Fitting a minibinder to a freshwater metagenome protein

The target was an unannotated protein, or possibly one domain of it, from a freshwater metagenome. Its sequence was: MVVAGSSMEPTLSEGDRLLVRWGGAPRPGQIVVVEWMGRPGILLVKRLIRREGAGWWIEGDGESLGNDSRSFGAISPDEILGTVLFRYQRRKRSRT

The binder began as this 84-residue sequence: QNPNGEKYMVIMLRYRKFKGKRAWVLAAALFDENGNLLDGKLVRVDADGSHVVPEEEPEEFSPEFEERMDRNIEAFLEKLKKQQ

A model of the two together, with the target as the first chain:
Amino acid sequence: MVVAGSSMEPTLSEGDRLLVRWGGAPRPGQIVVVEWMGRPGILLVKRLIRREGAGWWIEGDGESLGNDSRSFGAISPDEILGTVLFRYQRRKRSRT
Amino acid sequence: QNPNGEKYMVIMLRYRKFKGKRAWVLAAALFDENGNLLDGKLVRVDADGSHVVPEEEPEEFSPEFEERMDRNIEAFLEKLKKQQ
Repeated sequence: MVVAGSSMEPTLSEGDRLLVRWGGAPRPGQIVVVEWMGRPGILLVKRLIRREGAGWWIEGDGESLGNDSRSFGAISPDEILGTVLFRYQRRKRSRT
Repeated sequence: QNPNGEKYMVIMLRYRKFKGKRAWVLAAALFDENGNLLDGKLVRVDADGSHVVPEEEPEEFSPEFEERMDRNIEAFLEKLKKQQ
């Protein structure tokens, strides 16, 4: 039995690729790529929710609380590396 | 600061268990406006529960640009497999 209608598409899946525009000025509602100062070298892919003081509030869209502003507060605009333009799949399938 | 070209990053998502927790472990590759690889490395990405809502495909994302990036991505990923 397939529960196709209840899946959270478009959601991130294994094999997906995200095209990210490097830099620029993000807007609320966009998905952003963040290198948070608390864990350098780890990229966060989260939704930009709103400005919060001099920074930005980011949240993951899932049901579980992850590494986002609900845990560590707003981030600096300088920590936003770029905005996700769209998600796509590699065209070729794996071969057997 | 602006060398007359936009830069793009491609983040390749791979779902893996890491220390008993679900995590996305990625390679990130930075490209110039022509699809040439500028940099790339293994990074970790925390995207649990994030939704990526596709926006309109940018005009610069031609089939030729995508194909060039895809070839460079595949070469980069193969190199990373050898490092694991």

The site comprised target strands D16–W22, I42–R47 and V84–Y88 and nearby loops. The starting binder paired its first strand with the first of these and its fourth strand with the second, while a loop and a helix lay against the surrounding side chains. All structures and binding effects described here were computed, and would need testing by experiment. Each design was compared with the baseline, the best sequence up to that point. Residues belong to the binder unless identified as the target's.

K7F+S50F was predicted to destabilize the complex severely. K7 had formed a backbone hydrogen bond with target W22, and the S50 hydroxyl had bonded to the backbone of target V45. Phenylalanine lacks that hydroxyl and needs much more room, but no reliable pose emerged, and neither substitution could be blamed individually.

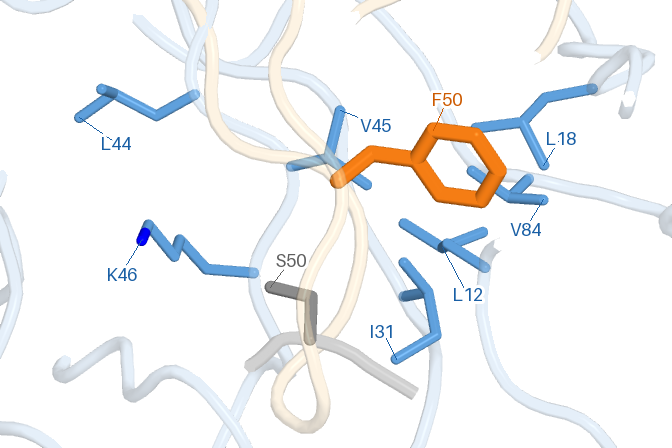
S50F overlaid on the earlier pose near target L44, V45 and K46, with the old side chain gray, the new one orange and target residues blue. Dashes in these pictures mark polar contacts in a single prediction; the text goes by what most predictions agree on, which may be fewer bonds.

E6Y+M12L+L13R+H51Y came out ahead in the prediction and became the baseline. As the pose shifted, position 6 exchanged a salt bridge with target R21 for packing against target W22, a natural partner for an aromatic ring. L12 rested on target R17 as methionine had. R13 gave up the backbone pairing with target G15 and D16 but hydrogen-bonded to the backbone of target L12, and Y51 had no stable contact. The gain could be assigned only to the group.

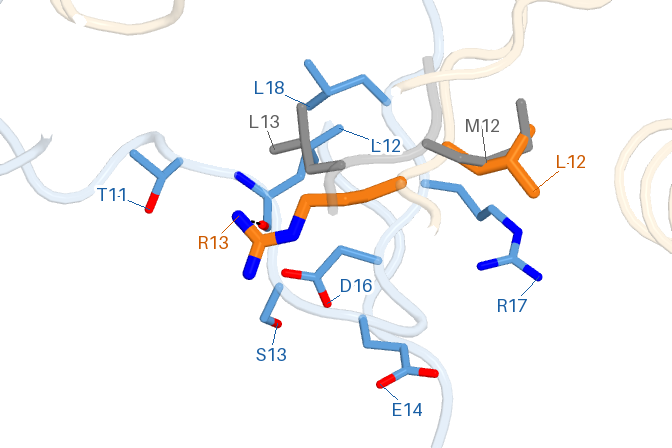
L13R and M12L beside target L12, S13, D16 and R17.

With Y8F, the binder was predicted to bind far more weakly. Y8 had packed against target L19, and without its hydroxyl the model found no dependable arrangement. The hydroxyl may have supported the fold or the strand's alignment, although the contacts did not explain so large a loss.

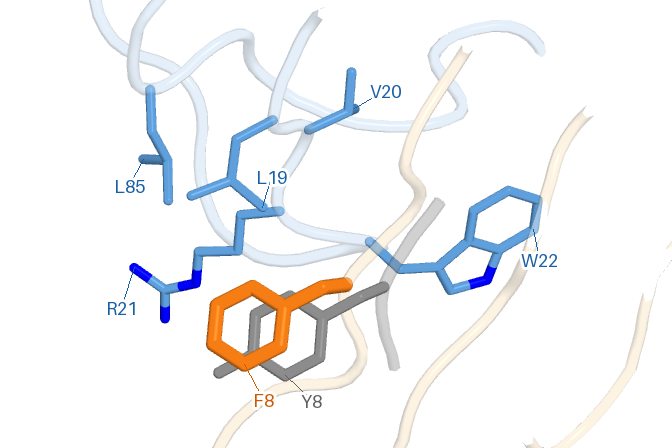
Y8F near target L19, R21 and L85.

K7P+L12M+R13L+A47L fell far behind in the prediction, leaving no trustworthy pose. Positions 12 and 13 had merely returned to their starting residues, and A47 had lacked a lasting contact. Proline was a plausible culprit, since it has no amide hydrogen and suits the strand pairing with target W22 poorly, but it was not tested alone.

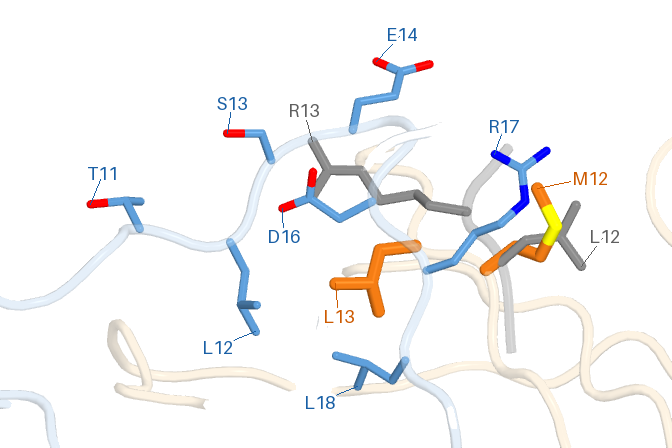
R13L and L12M beside target L12, S13 and R17.

Y15F was expected to help, and it was carried forward. Neither ring made steady contact with the target, so the effect was presumably indirect. In the shifted pose, D46 recovered a backbone hydrogen bond with target V45 and a salt bridge with target K46, while F76 and L80 lost their packing on target Y88 and L19, respectively.

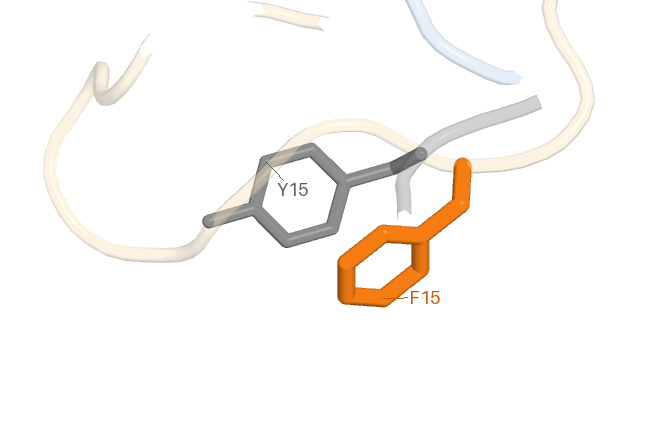
Y15F, with no target residue near enough to show.

K7L was predicted to be very harmful. The first strand slipped by two residues: L7 paired with target V20 instead of W22, G5 took over target W22, and M9 moved to target L18. Leucine may have favored the hydrophobic spot previously held by M9, pulling the strand out of its earlier register.

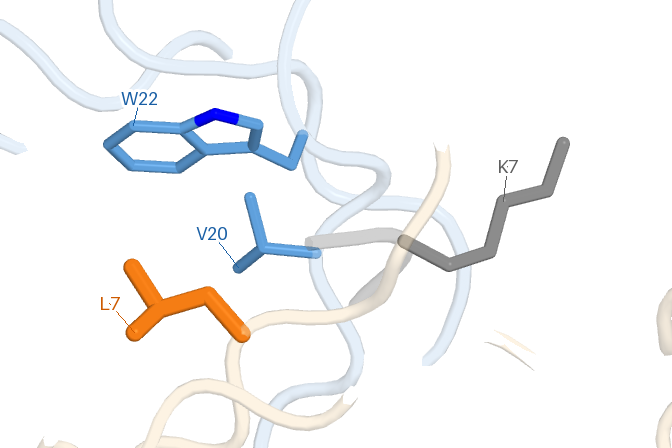
K7L with target V20 and W22, the old binder overlaid on the new pose.

The prediction for F61N was that it would destabilize the complex. Phenylalanine had covered target L19, F86 and Y88, whereas the small, polar asparagine held no contact. The pose shifted, and R44 and D46 lost their backbone bonds to target L43. Hydrophobic packing here apparently helped to seat the whole binder.

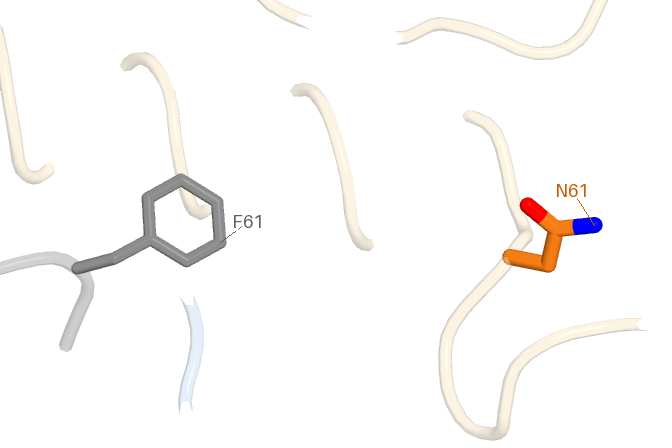
F61N, with the old binder overlaid on the new pose and no target residue within drawing range.

E66I was predicted to bind more tightly and became the new baseline. This helix position packed against target Y88 both before and after, but isoleucine offered the ring a nonpolar surface, probably a better match than a carboxylate. Elsewhere, P54 gained a backbone bond with target R87, and M9 reached target V33.

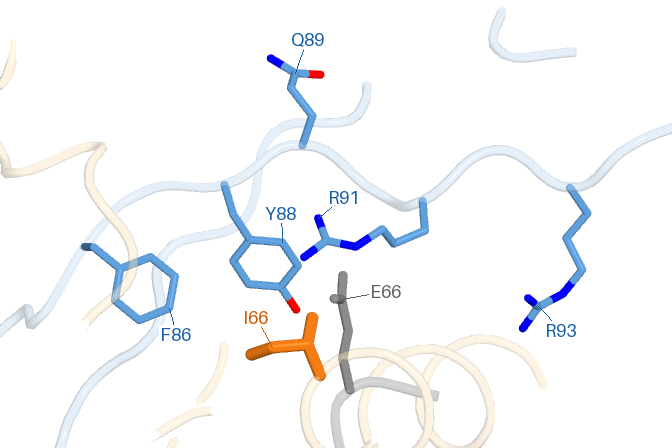
E66I near target F86, Y88 and R91.

P58L was expected to hurt. Proline had rested on target F86, and leucine failed to replace that contact. The backbone bond from P54 and the salt bridge from E55, both to target R87, also disappeared. The rigid proline ring probably held this loop in a shape that fitted the target.

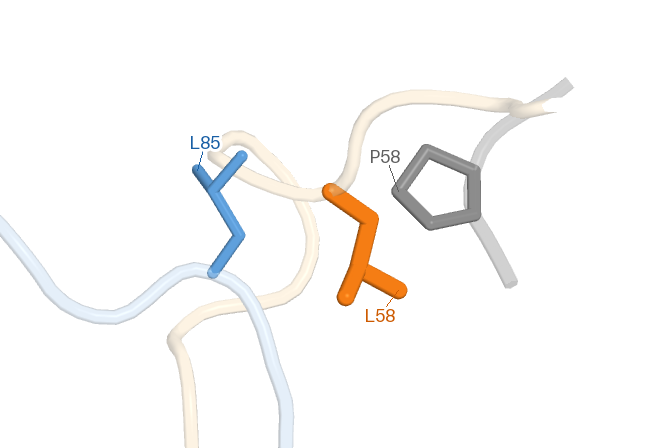
P58L near target L85, the old binder overlaid on the new pose.

L30F was predicted to be harmless, though no improvement, so the baseline stayed. Both side chains packed against target W22, and I11 lost its contact with target V33. The larger ring seemed to add nothing useful.

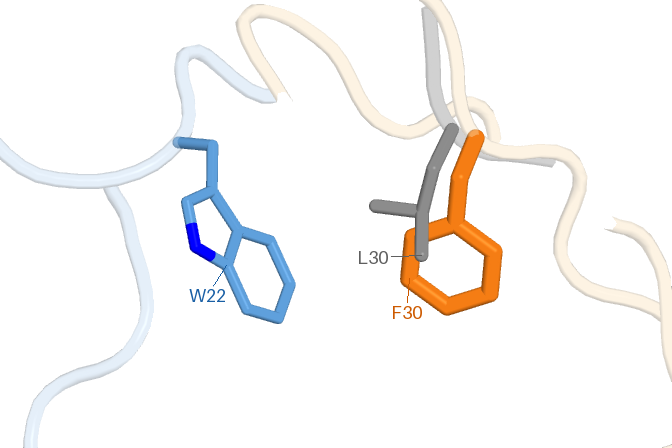
L30F beside target W22.

V45T came out level in the prediction and was not kept. Valine had packed on the target's own V45, while the similarly shaped threonine hydrogen-bonded to the backbone of target L43. Neighboring D46 lost its backbone bonds to target L43 and V45, so gains and losses may have offset each other.

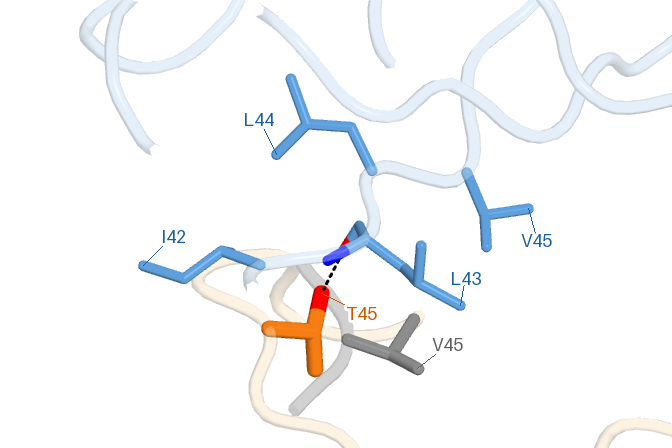
V45T beside target I42, L43, L44 and V45.

D46E+V53I left the predicted stability about the same and was set aside. The longer glutamate preserved the backbone pairing and the hydrogen bond to target N67, but formed its salt bridge with target R39 instead of K46. Position 53 moved from target I31 and R87 to target L18, V84, F86 and R87, with no net benefit for the pair.

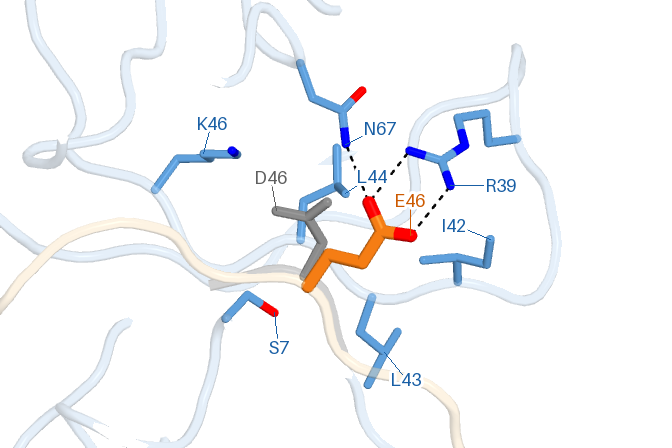
D46E among target R39, L43, K46 and N67.

D48N+E57L was expected neither to help nor to hurt, and the baseline stood. Position 48 traded a backbone bond with target G62 for a hydrogen bond to target K46. Leucine at 57 retained the packing on target F86 but could not form the salt bridge with target R91, suggesting that this charge pair was dispensable.

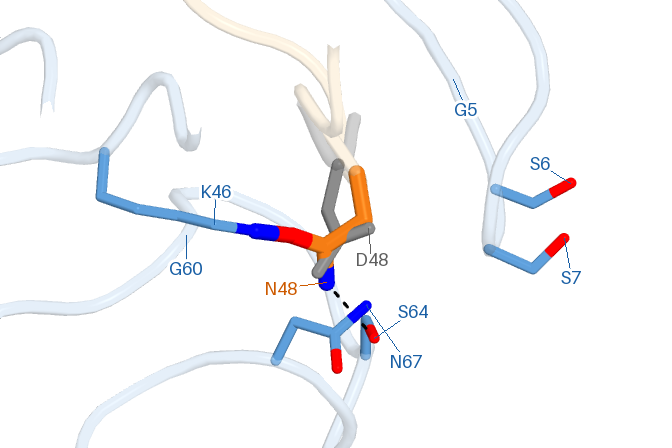
D48N near target K46, G60 and S64.

D46E+D48N+E57H+R71H likewise produced no clear predicted change and was not adopted. E46 again reached target R39, N48 only grazed target K46 and nearby loop residues, and H57 stayed on target F86 without the salt bridge. Position 71 had no persistent contact in either form.

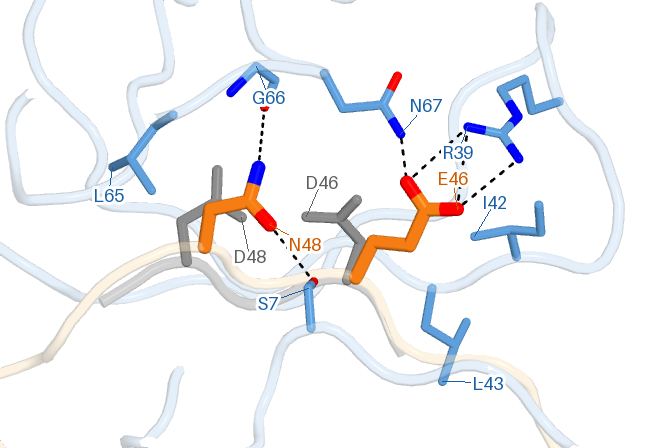
D46E and D48N near target R39, L43 and N67.

K7E+V45A was predicted to bind about as tightly as the baseline, which remained in place. E7 kept the backbone bond to target W22 and added a salt bridge with target R21. Alanine scarcely reached target I42 and L43, and D46 lost its backbone pairing, as it had with V45T. A favorable charge pair may have balanced that loss.

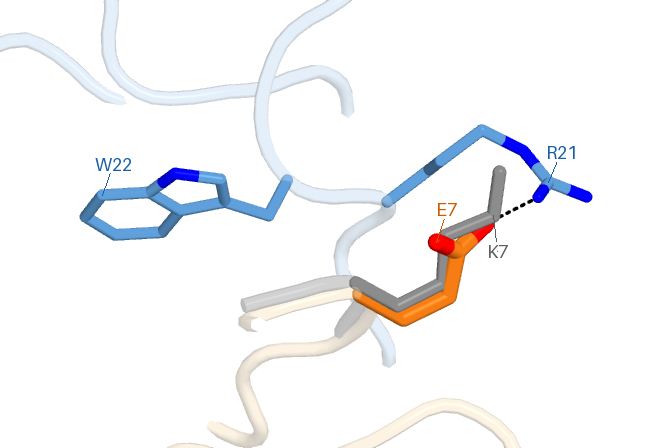
K7E beside target R21 and W22.

R16M+V53I was predicted to stabilize the complex and was taken as the baseline. Isoleucine again spread across target L18, V84, F86 and R87, a largely hydrophobic surface suited to its extra carbon. Position 16 had no steady contact before or after. Because V53I had brought no gain alongside D46E, the benefit could not be credited to it alone.

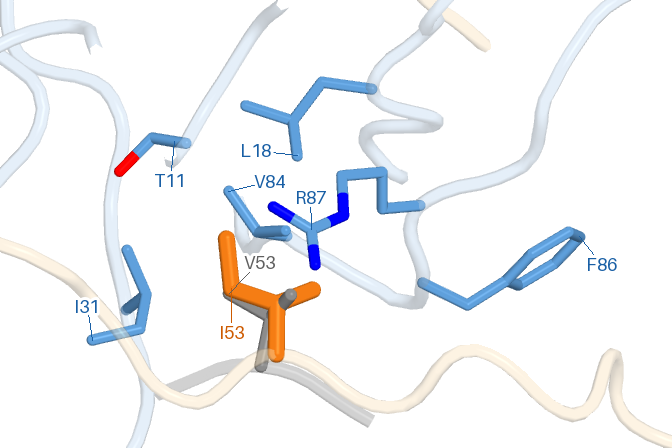
V53I among target L18, I31, V84, F86 and R87.

A47I made little difference in the prediction and was dropped. Alanine had touched target M8 and V45, and isoleucine touched target T11 and V45. Y51 meanwhile lost contact with target V45, and I53 with target V84, so the added bulk seemed only to redistribute the packing.

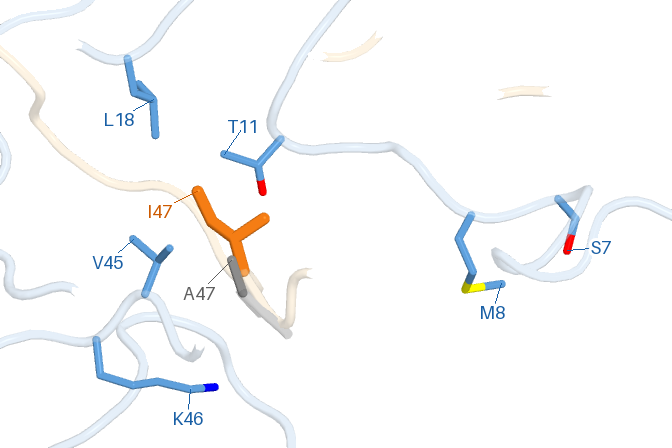
A47I near target M8, T11 and V45.

L30N was predicted to be neutral and was not retained. Asparagine still lay against target W22 and also hydrogen-bonded to it, while M9 lost its packing on target V33. Together with L30F, this suggested a position tolerant of both polar and nonpolar side chains.

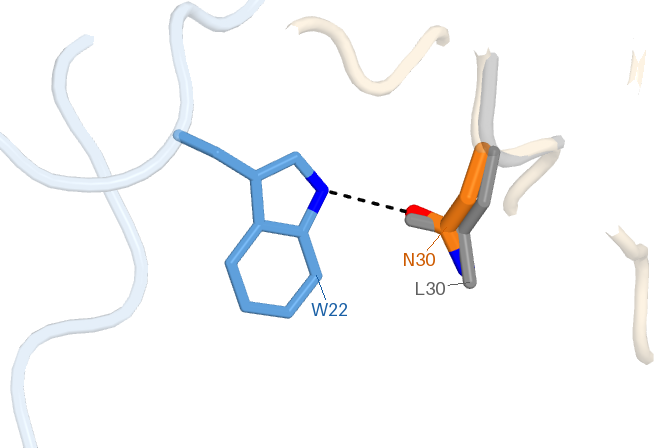
L30N beside target W22.

For K7A+F61L, predicted binding was essentially unchanged, as was the baseline. Alanine maintained the backbone bond with target W22, so lysine's side chain appeared unnecessary. Leucine lost target L85 and F86 but, unlike asparagine, still packed on target L19, which may explain why it was tolerated.

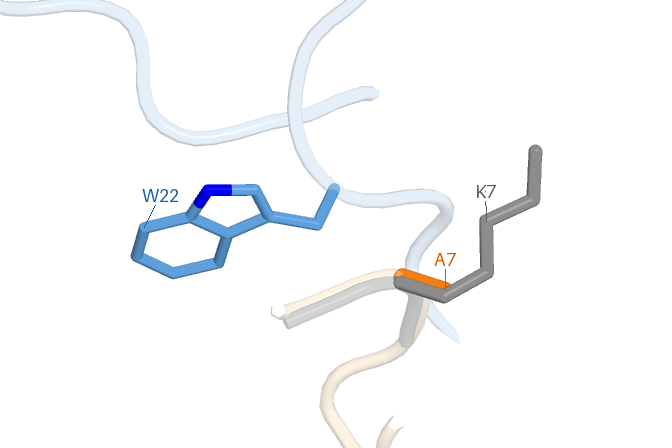
K7A beside target W22.

The best design overall was the one produced by R16M+V53I. It carried E6Y+M12L+L13R+Y15F+R16M+H51Y+V53I+E66I and was predicted to bind much more tightly than the starting binder, with a confidently modelled interface. Its sequence was: QNPNGYKYMVILRRFMKFKGKRAWVLAAALFDENGNLLDGKLVRVDADGSYVIPEEEPEEFSPEFIERMDRNIEAFLEKLKKQQ

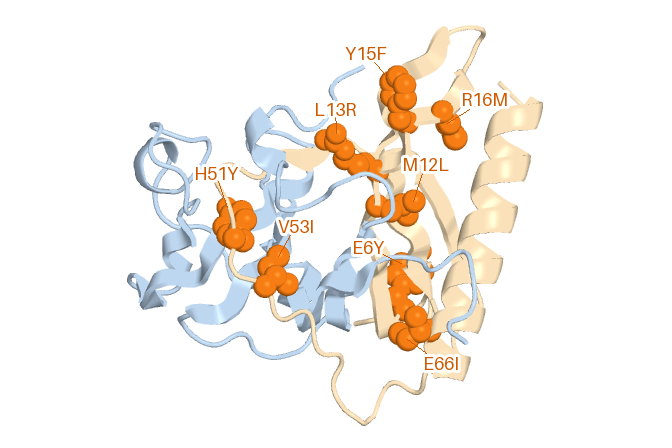
The whole final complex, with the target pale blue, the binder pale orange and the side chains that differ from the start shown as orange spheres.

Above all, the predictions favored keeping the first strand in register, with positions 7, 9 and 11 paired to target W22, V20 and L18. Position 7 accepted lysine, and also glutamate or alanine in combined designs, whereas every design with leucine, phenylalanine or proline there fared far worse. Position 8, over target L19, needed tyrosine in preference to phenylalanine.

The models also favored nonpolar cover for the target's L18, L19 and V84–Y88 surface: proline at 58, phenylalanine or leucine at 61, and isoleucine at 66. Leucine at 58 and asparagine at 61 were choices to avoid. Isoleucine at 53 with methionine at 16, phenylalanine at 15, and the group Y6, L12, R13 and Y51 were favored as well, for less certain reasons.

Polar contacts completed the predicted interface. R44 and D46 paired with the target backbone around L43, and acidic side chains at 46, 48, 55, 70 and 74 met target K46, R87, R17 and R90, although those at 55, 70 and 74 were never varied. Positions 30, 45, 46, 47, 48 and 57 tolerated the changes made in several designs, but added bulk or an extra hydrogen bond there brought no clear predicted gain.